Q: What are the target and the starting binder?

A: The target is Cmr5, a CRISPR type III-B/RAMP module-associated protein from Campylobacterota. Every structure and binding effect discussed here is inferred by computation, not observed.

Q: The target sequence is: MSKQIDTYIPLAIKAIEALNIANNDGEVAKQFNGYIASFGASMRQAGLLATVLFYANANSKAEKEREKVVTAIEKIIGCSIINNNRVEKSTRAKVENAAVALKLAIRTYKLV

The starting antibody Fv, numbered sequentially along each chain, is: VH: QVQLVQSGAEVKKPGASVKVSCKASGYTFTILFIHWVRQAPGQGLEYMGWIDPQSGKANYAQKFQGRVTMTRDTSISTVYMEVRRLRSDDTAVYYCATDNPEDDVWGQGTLVTVSS VL: DIVMTQSPSSLSASVGDRVTITCRASQNIYNLLHWYQHEPGKAPKLLIYAGSNRAGGVTSRFSGSGSGTDFTLTISTLQPEDFATYYCLQLGHRRATFGGGTKVDIK

Here is the predicted structure of the unmutated complex.
Amino acid sequence: MSKQIDTYIPLAIKAIEALNIANNDGEVAKQFNGYIASFGASMRQAGLLATVLFYANANSKAEKEREKVVTAIEKIIGCSIINNNRVEKSTRAKVENAAVALKLAIRTYKLV
Amino acid sequence: QVQLVQSGAEVKKPGASVKVSCKASGYTFTILFIHWVRQAPGQGLEYMGWIDPQSGKANYAQKFQGRVTMTRDTSISTVYMEVRRLRSDDTAVYYCATDNPEDDVWGQGTLVTVSS
Amino acid sequence: DIVMTQSPSSLSASVGDRVTITCRASQNIYNLLHWYQHEPGKAPKLLIYAGSNRAGGVTSRFSGSGSGTDFTLTISTLQPEDFATYYCLQLGHRRATFGGGTKVDIK
Repeated sequence: MSKQIDTYIPLAIKAIEALNIANNDGEVAKQFNGYIASFGASMRQAGLLATVLFYANANSKAEKEREKVVTAIEKIIGCSIINNNRVEKSTRAKVENAAVALKLAIRTYKLV
Repeated sequence: QVQLVQSGAEVKKPGASVKVSCKASGYTFTILFIHWVRQAPGQGLEYMGWIDPQSGKANYAQKFQGRVTMTRDTSISTVYMEVRRLRSDDTAVYYCATDNPEDDVWGQGTLVTVSS
Repeated sequence: DIVMTQSPSSLSASVGDRVTITCRASQNIYNLLHWYQHEPGKAPKLLIYAGSNRAGGVTSRFSGSGSGTDFTLTISTLQPEDFATYYCLQLGHRRATFGGGTKVDIK
């Protein structure tokens, strides 16, 4: 396990609570685990910028829940993924590790 | 560079409230969590909780649940920590800090003295 | 909340000594433990994060080890500026908790 992923897990736990990814009973919707997996797949296939823009334009309830993946990742890495309509090259590795940390942190909650 | 600047020292009587401010600069305020830690004279560090400035949601250590409130004002990049129903054992230096394990930034501390 | 048992609560040492401080968690926290140095009148300073990773600008005489429930901070060759109080902080649970601290005094 990457040292960076280990560093990110406590931040991922806070993001899960702060963004109401977990409800007050410590439960996370099963769909959210799927949102993280889809984010990772899209990042590898379509690129990080396109994936973030797609996830960040939320208009429905489901899209607002999915957008939380981006918000959580930004809180974990401590900066915006997109700056001046660009993604810095060094940011991809951090985003990948943050997504893994988020997925690991979610496993400490009851999936419903 | 990231900076956290706290409000000045306060003297309060038992039963009163105190609200300590922590102004952030040098980064996008809403991204980082801010946590609060205190130290009473002759005692160890005590974790109080954290706030997410983006959502305003806070999480409190069990000891402080019900007496402590953390809030923020995003327009001035400032978080607040309020302790109600002060007791003499709330005398302490209160610190805010960013929650970034690779870069560690702390406020200068705020001494709150509770005496009759 | 997870209880952190830090030992010793205090120790006396001379410049040049090797110092070892331990923290034990009441349940598994993986490697999610930080070590802080604290001098009165100053803000705490992060030394070690996630069990064994040295924070930026921290000298190599500080090292951390352990995982699960047992963690150790080692100062290989104590220097005059290292006389301070040291704290562990666990992050393997939703609510962080500090250990009780170890005051390192000059002998």

Where do they meet?

A: On a mostly helical surface. The heavy chain covers target Leu11, Lys14, Ala15, Glu17, Ala18 and Lys75, plus the loop around Gly78. The light chain lies over target Asp6, Thr7, Ile9 and Pro10.

Q: What does the first step, heavy p.Phe33Asn, do?

A: It is predicted to be severely damaging. Heavy Phe33, in CDR-H1, rests against target Leu11, Lys14, Ala15 and Lys75. With asparagine, no reliable complex emerges, probably because a small polar amide cannot replace a ring among those hydrocarbon surfaces.

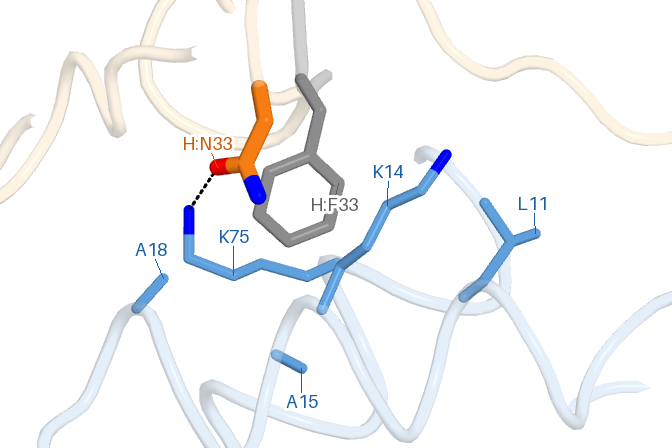
Heavy p.Phe33Asn, old side chain gray and new orange, with target Leu11, Lys14, Ala15, Ala18 and Lys75 in blue. Each close-up shows one of several predicted models, with close polar atoms joined by dashes; only those that persist from model to model count as bonds in the text.

Q: And heavy p.Phe33Tyr?

A: This is far inferior by the score to the start, and again the binder cannot be placed with confidence. Tyrosine adds only a hydroxyl, suggesting that this spot lacks room or a partner for it.

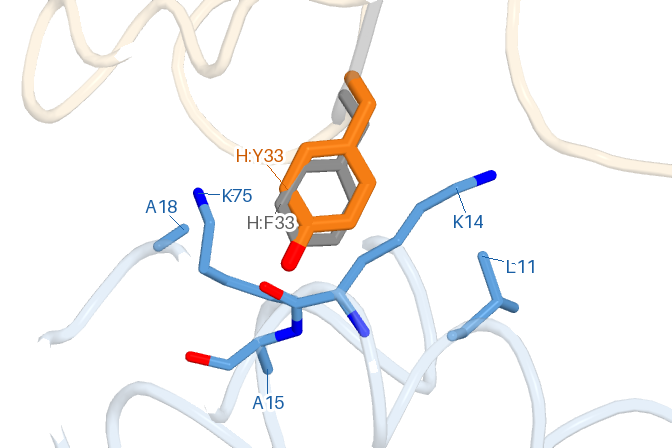
Heavy p.Phe33Tyr beside target Leu11, Lys14, Ala15 and Lys75.

Q: What about heavy p.Asp99Gly + light p.Leu32Ala?

A: The pair is predicted to be damaging. Glycine removes heavy Asp99's salt bridge from CDR-H3 to target Lys14 and its contact with Leu11. In CDR-L1, light Leu32 covers target Ile9 and Pro10, whereas alanine only grazes Pro10. Either truncation could be responsible.

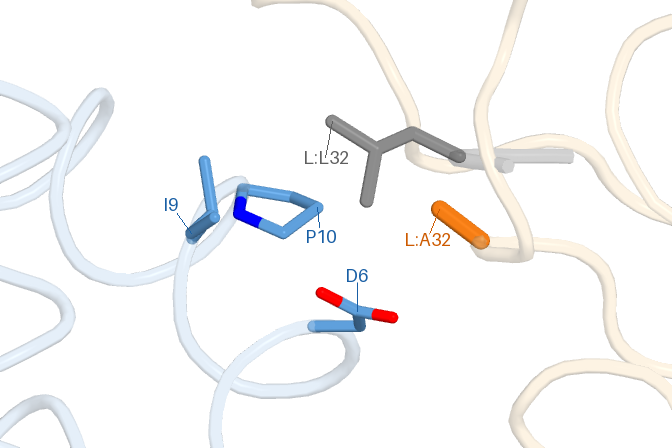
Light p.Leu32Ala with target Asp6, Ile9 and Pro10.

Q: How does light p.Ala50Asp fare?

A: By the score, it is inferior. This CDR-L2 position trades contact with target Asp6 for a hydrogen bond to Thr7, while light Leu32 loses target Ile9 and light Tyr49 loses target Thr7. Repulsion from target Asp6 may outweigh the new bond.

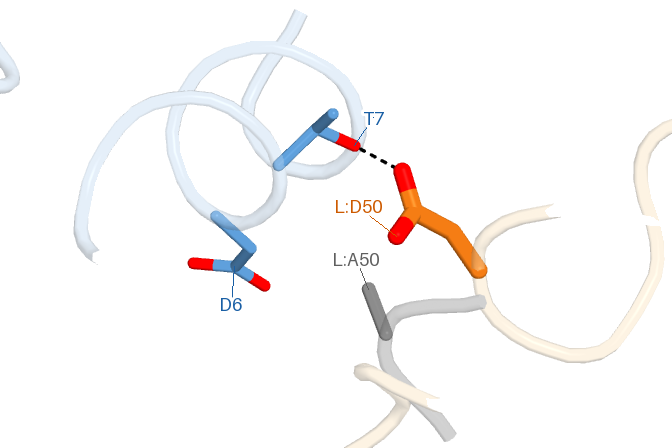
Light p.Ala50Asp near target Asp6 and Thr7.

Q: And heavy p.Gln54Ala + light p.Asn53Trp?

A: They are predicted to be tolerated, without gain, so neither is kept. In CDR-H2, heavy Gln54's hydrogen bond to target Lys75 disappears. Light Trp53 retains contact with target Lys3 and adds packing and a hydrogen bond to Asp6, perhaps compensating.

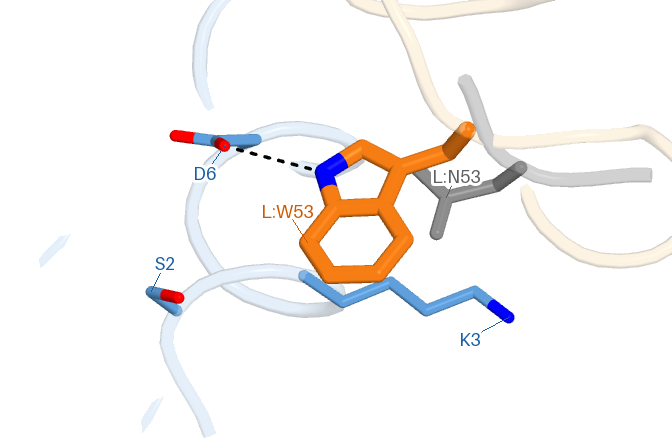
Light p.Asn53Trp with target Ser2, Lys3 and Asp6.

Q: What comes of heavy p.Thr30Ser + heavy p.Pro101Asp?

A: The result is inferior by the score. Heavy Ser30 preserves the backbone hydrogen bond to target Lys75. Heavy Pro101 sits against target Thr7 and Leu11, but aspartate makes only glancing contacts, so it is the likelier cause.

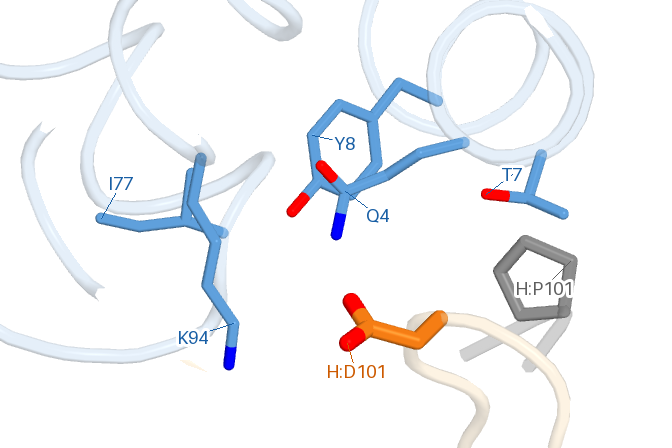
Heavy p.Pro101Asp near target Thr7, Tyr8, Ile77 and Lys94, with the old binder overlaid on the new pose.

Q: What about light p.Ala50Val?

A: It scores level with the start, which remains the current lead. Valine meets target Asp6 as alanine does. Some extra bulk evidently fits, pointing to charge as aspartate's problem here.

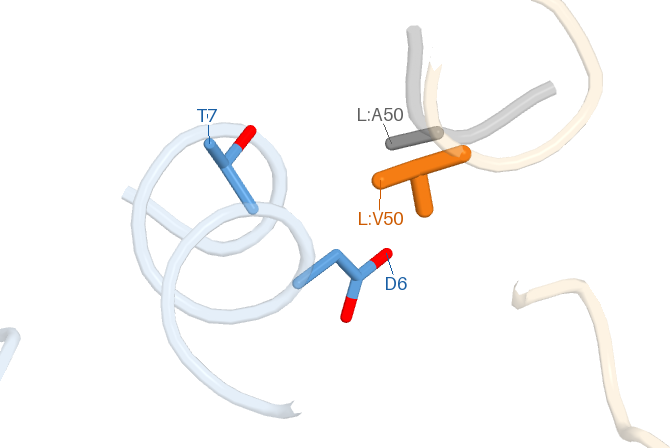
Light p.Ala50Val beside target Asp6 and Thr7.

Q: And heavy p.Asp52Gln + heavy p.Ser55Ile + light p.Leu91Gln?

A: This step is predicted to be damaging. Heavy Ile55 makes fuller contact with target Ala18, but heavy Asp52's salt bridge to target Lys75 goes, as does light Leu91's packing against target Pro10. The binder shifts, and heavy Thr30 and Ile31 lose their backbone hydrogen bonds to target Lys75. No single mutation can be blamed.

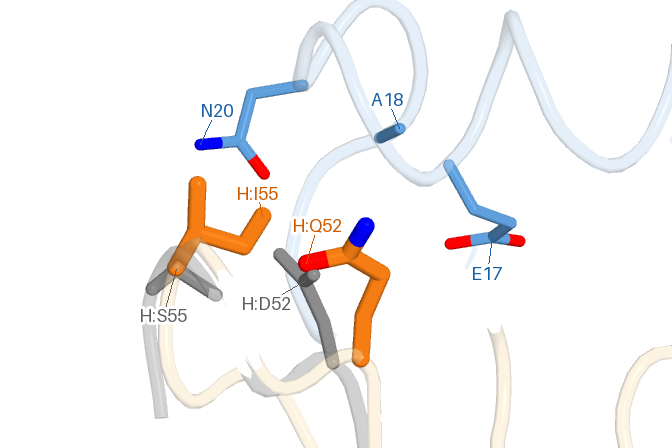
Heavy p.Asp52Gln + heavy p.Ser55Ile near target Glu17, Ala18 and Asn20, with the old binder overlaid on the new pose.

Q: How about heavy p.Phe33Trp + light p.Leu91Ile + light p.Arg94Gln?

A: They are far inferior by the score, with no trustworthy binding arrangement. In the current lead, CDR-L3 uses light Leu91 against target Pro10 and light Arg94 in a salt bridge to target Glu17. An oversized heavy Trp33 would fit that position's sensitivity, though its effect is not isolated.

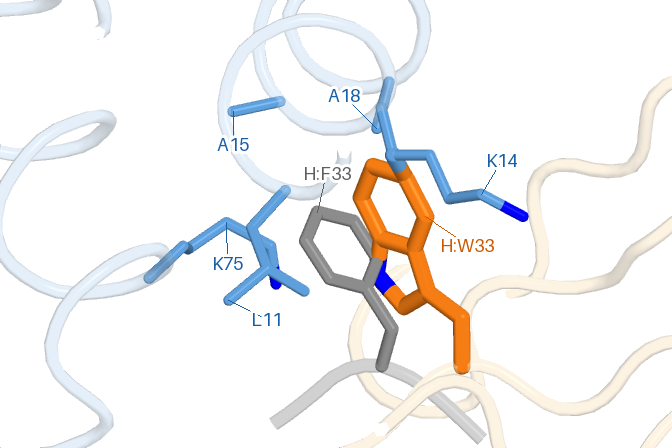
Heavy p.Phe33Trp with target Leu11, Lys14, Ala15 and Lys75.

Q: What follows from heavy p.Asp52Gly + heavy p.Ser55Asp + light p.Asn31Phe?

A: The combination is predicted to be damaging. Heavy Asp55 takes over the salt bridge to target Lys75, but heavy Gly52 has no lasting contact, and the CDR-H1 backbone bonds to that lysine vanish. Light Phe31 swaps a hydrogen bond with target Asp6 for packing against Ile9. The acid's exact placement may matter.

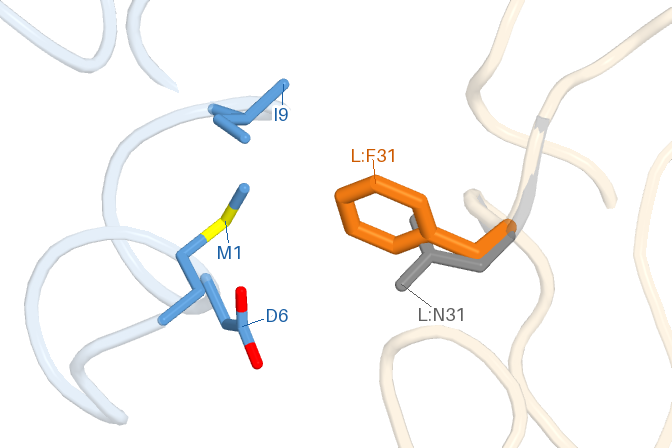
Light p.Asn31Phe near target Met1, Asp6 and Ile9, with the old binder overlaid on the new pose.

Q: And heavy p.Pro101Ser?

A: It is predicted to be tolerated, but is not carried forward. Serine stays against target Thr7 and exchanges Leu11 for Tyr8. Proline thus seems dispensable, and aspartate's charge or shape may have been the earlier difficulty.

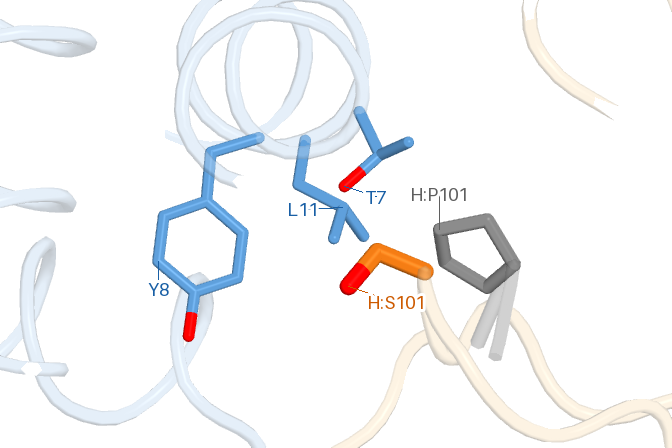
Heavy p.Pro101Ser with target Thr7, Tyr8 and Leu11.

Q: What about heavy p.Ser55Thr + light p.Leu32Phe?

A: This pair is superior by the score and becomes the current lead. Where heavy Ser55 only brushes target Ala18, threonine hydrogen-bonds to its backbone. Light Phe32 keeps target Ile9 and Pro10, offering them a broader nonpolar face. Either could help, despite heavy Ile31 losing its bond to target Lys75 and light Asn53 leaving target Lys3.

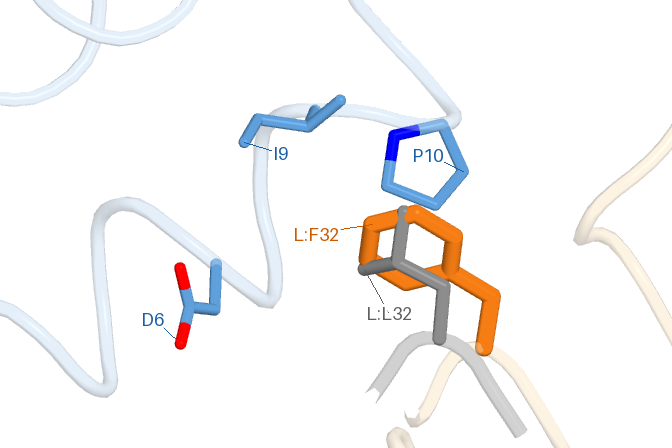
Light p.Leu32Phe beside target Asp6, Ile9 and Pro10.

Q: How does light p.Ala96Tyr fare?

A: It is predicted to be advantageous and joins the current lead. Alanine at this CDR-L3 position makes no consistent contact; tyrosine just reaches target Pro10 and Lys14, and light Phe32 gains target Asp6. The ring may fill a gap, although such faint contacts explain little.

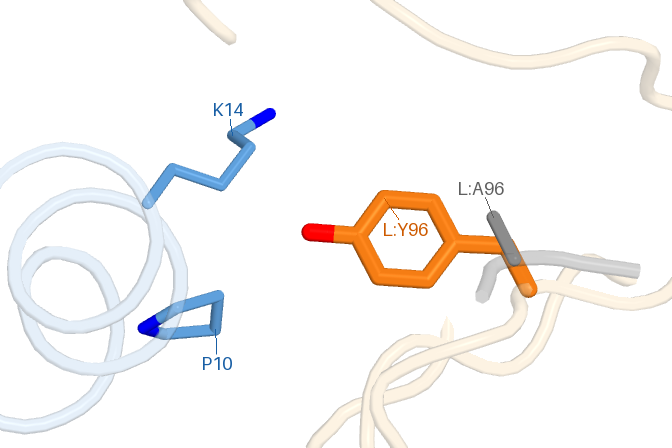
Light p.Ala96Tyr with target Pro10 and Lys14.

Q: And heavy p.Asn100Leu + light p.Arg94Pro?

A: The score is essentially unchanged, so the current lead stands. Heavy residue 100 only skims the area around target Gly78 either way. Light Pro94 gives up the salt bridge to target Glu17 and leans on Ile13, while heavy Ile31 regains its bond to target Lys75. The bridge appears replaceable in this context.

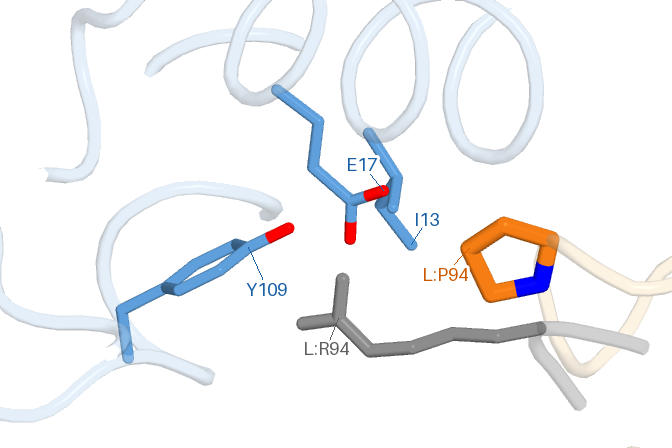
Light p.Arg94Pro near target Ile13, Glu17 and Tyr109.

Q: What does heavy p.Asp103Arg + light p.Asn31Ser + light p.His93Gly do?

A: It is superior by the score, and all three are kept. Heavy Asp103 has no stable contact, but the longer arginine hydrogen-bonds to the backbone of target Gly78, and heavy Asn100 now bonds to that of target Ile76. Light Ser31 loses the hydrogen bond to target Asp6; light residue 93 stays uninvolved. The CDR-H3 bonds are a plausible explanation, but the mutations are not separated.

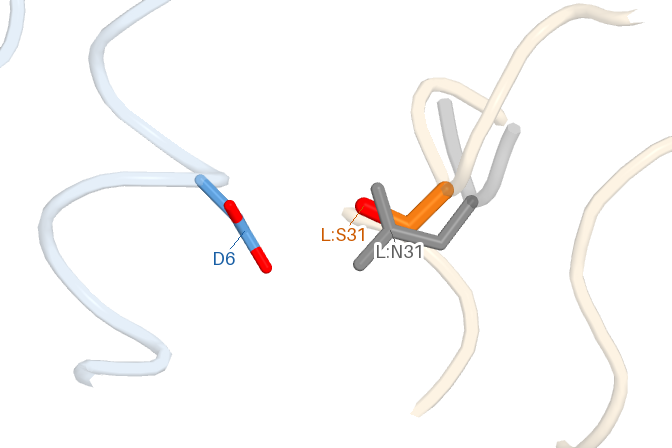
Light p.Asn31Ser beside target Asp6.

Q: And heavy p.Phe33Leu + heavy p.Glu102Lys + heavy p.Arg103Gly?

A: This is predicted to be severely damaging, and yields no dependable complex. It removes the CDR-H1 ring, reverses the charge that pairs heavy Glu102 with target Lys94, and deletes the side chain reaching target Gly78. Any of these could contribute.

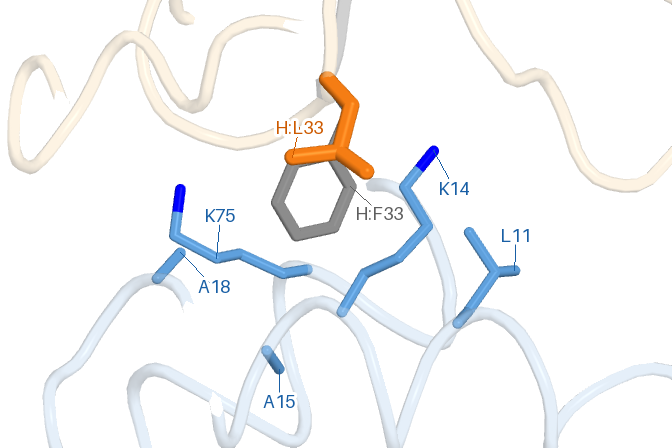
Heavy p.Phe33Leu near target Leu11, Lys14, Ala15 and Lys75, with the variant overlaid on the earlier design's pose.

Q: Which design is best overall?

A: The one carrying heavy p.Ser55Thr + heavy p.Asp103Arg + light p.Asn31Ser + light p.Leu32Phe + light p.His93Gly + light p.Ala96Tyr. It is far superior to the start by the score, with a confidently predicted interface.

Its sequence is: VH: QVQLVQSGAEVKKPGASVKVSCKASGYTFTILFIHWVRQAPGQGLEYMGWIDPQTGKANYAQKFQGRVTMTRDTSISTVYMEVRRLRSDDTAVYYCATDNPERDVWGQGTLVTVSS VL: DIVMTQSPSSLSASVGDRVTITCRASQNIYSFLHWYQHEPGKAPKLLIYAGSNRAGGVTSRFSGSGSGTDFTLTISTLQPEDFATYYCLQLGGRRYTFGGGTKVDIK

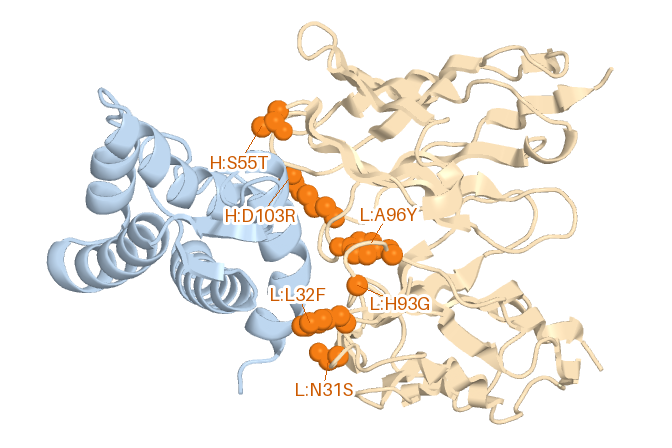
The whole final complex, target pale blue and binder pale orange, with side chains that differ from the start as orange spheres.

Q: So what does this target want from a binder?

A: The predictions most clearly favor phenylalanine at heavy 33, against target Leu11, Lys14, Ala15, Ala18 and Lys75, with heavy Trp50 nearby. They favor acids facing the target's lysines: heavy Asp52 for Lys75, heavy Asp99 for Lys14 and heavy Glu102 for Lys94. Heavy Thr55 and Arg103 supply hydrogen bonds to the target backbone. Support for these polar positions comes from combined mutations.

Around target Pro10, the predictions favor large nonpolar or aromatic side chains: light Phe32, Leu91 and Tyr96, of which only the last is isolated. They disfavor replacing heavy Phe33, even with tyrosine, and placing an acid at light 50. Less certainly, they argue against an acid at heavy 101, shrinking light 32, or removing the acids that pair with the target's lysines.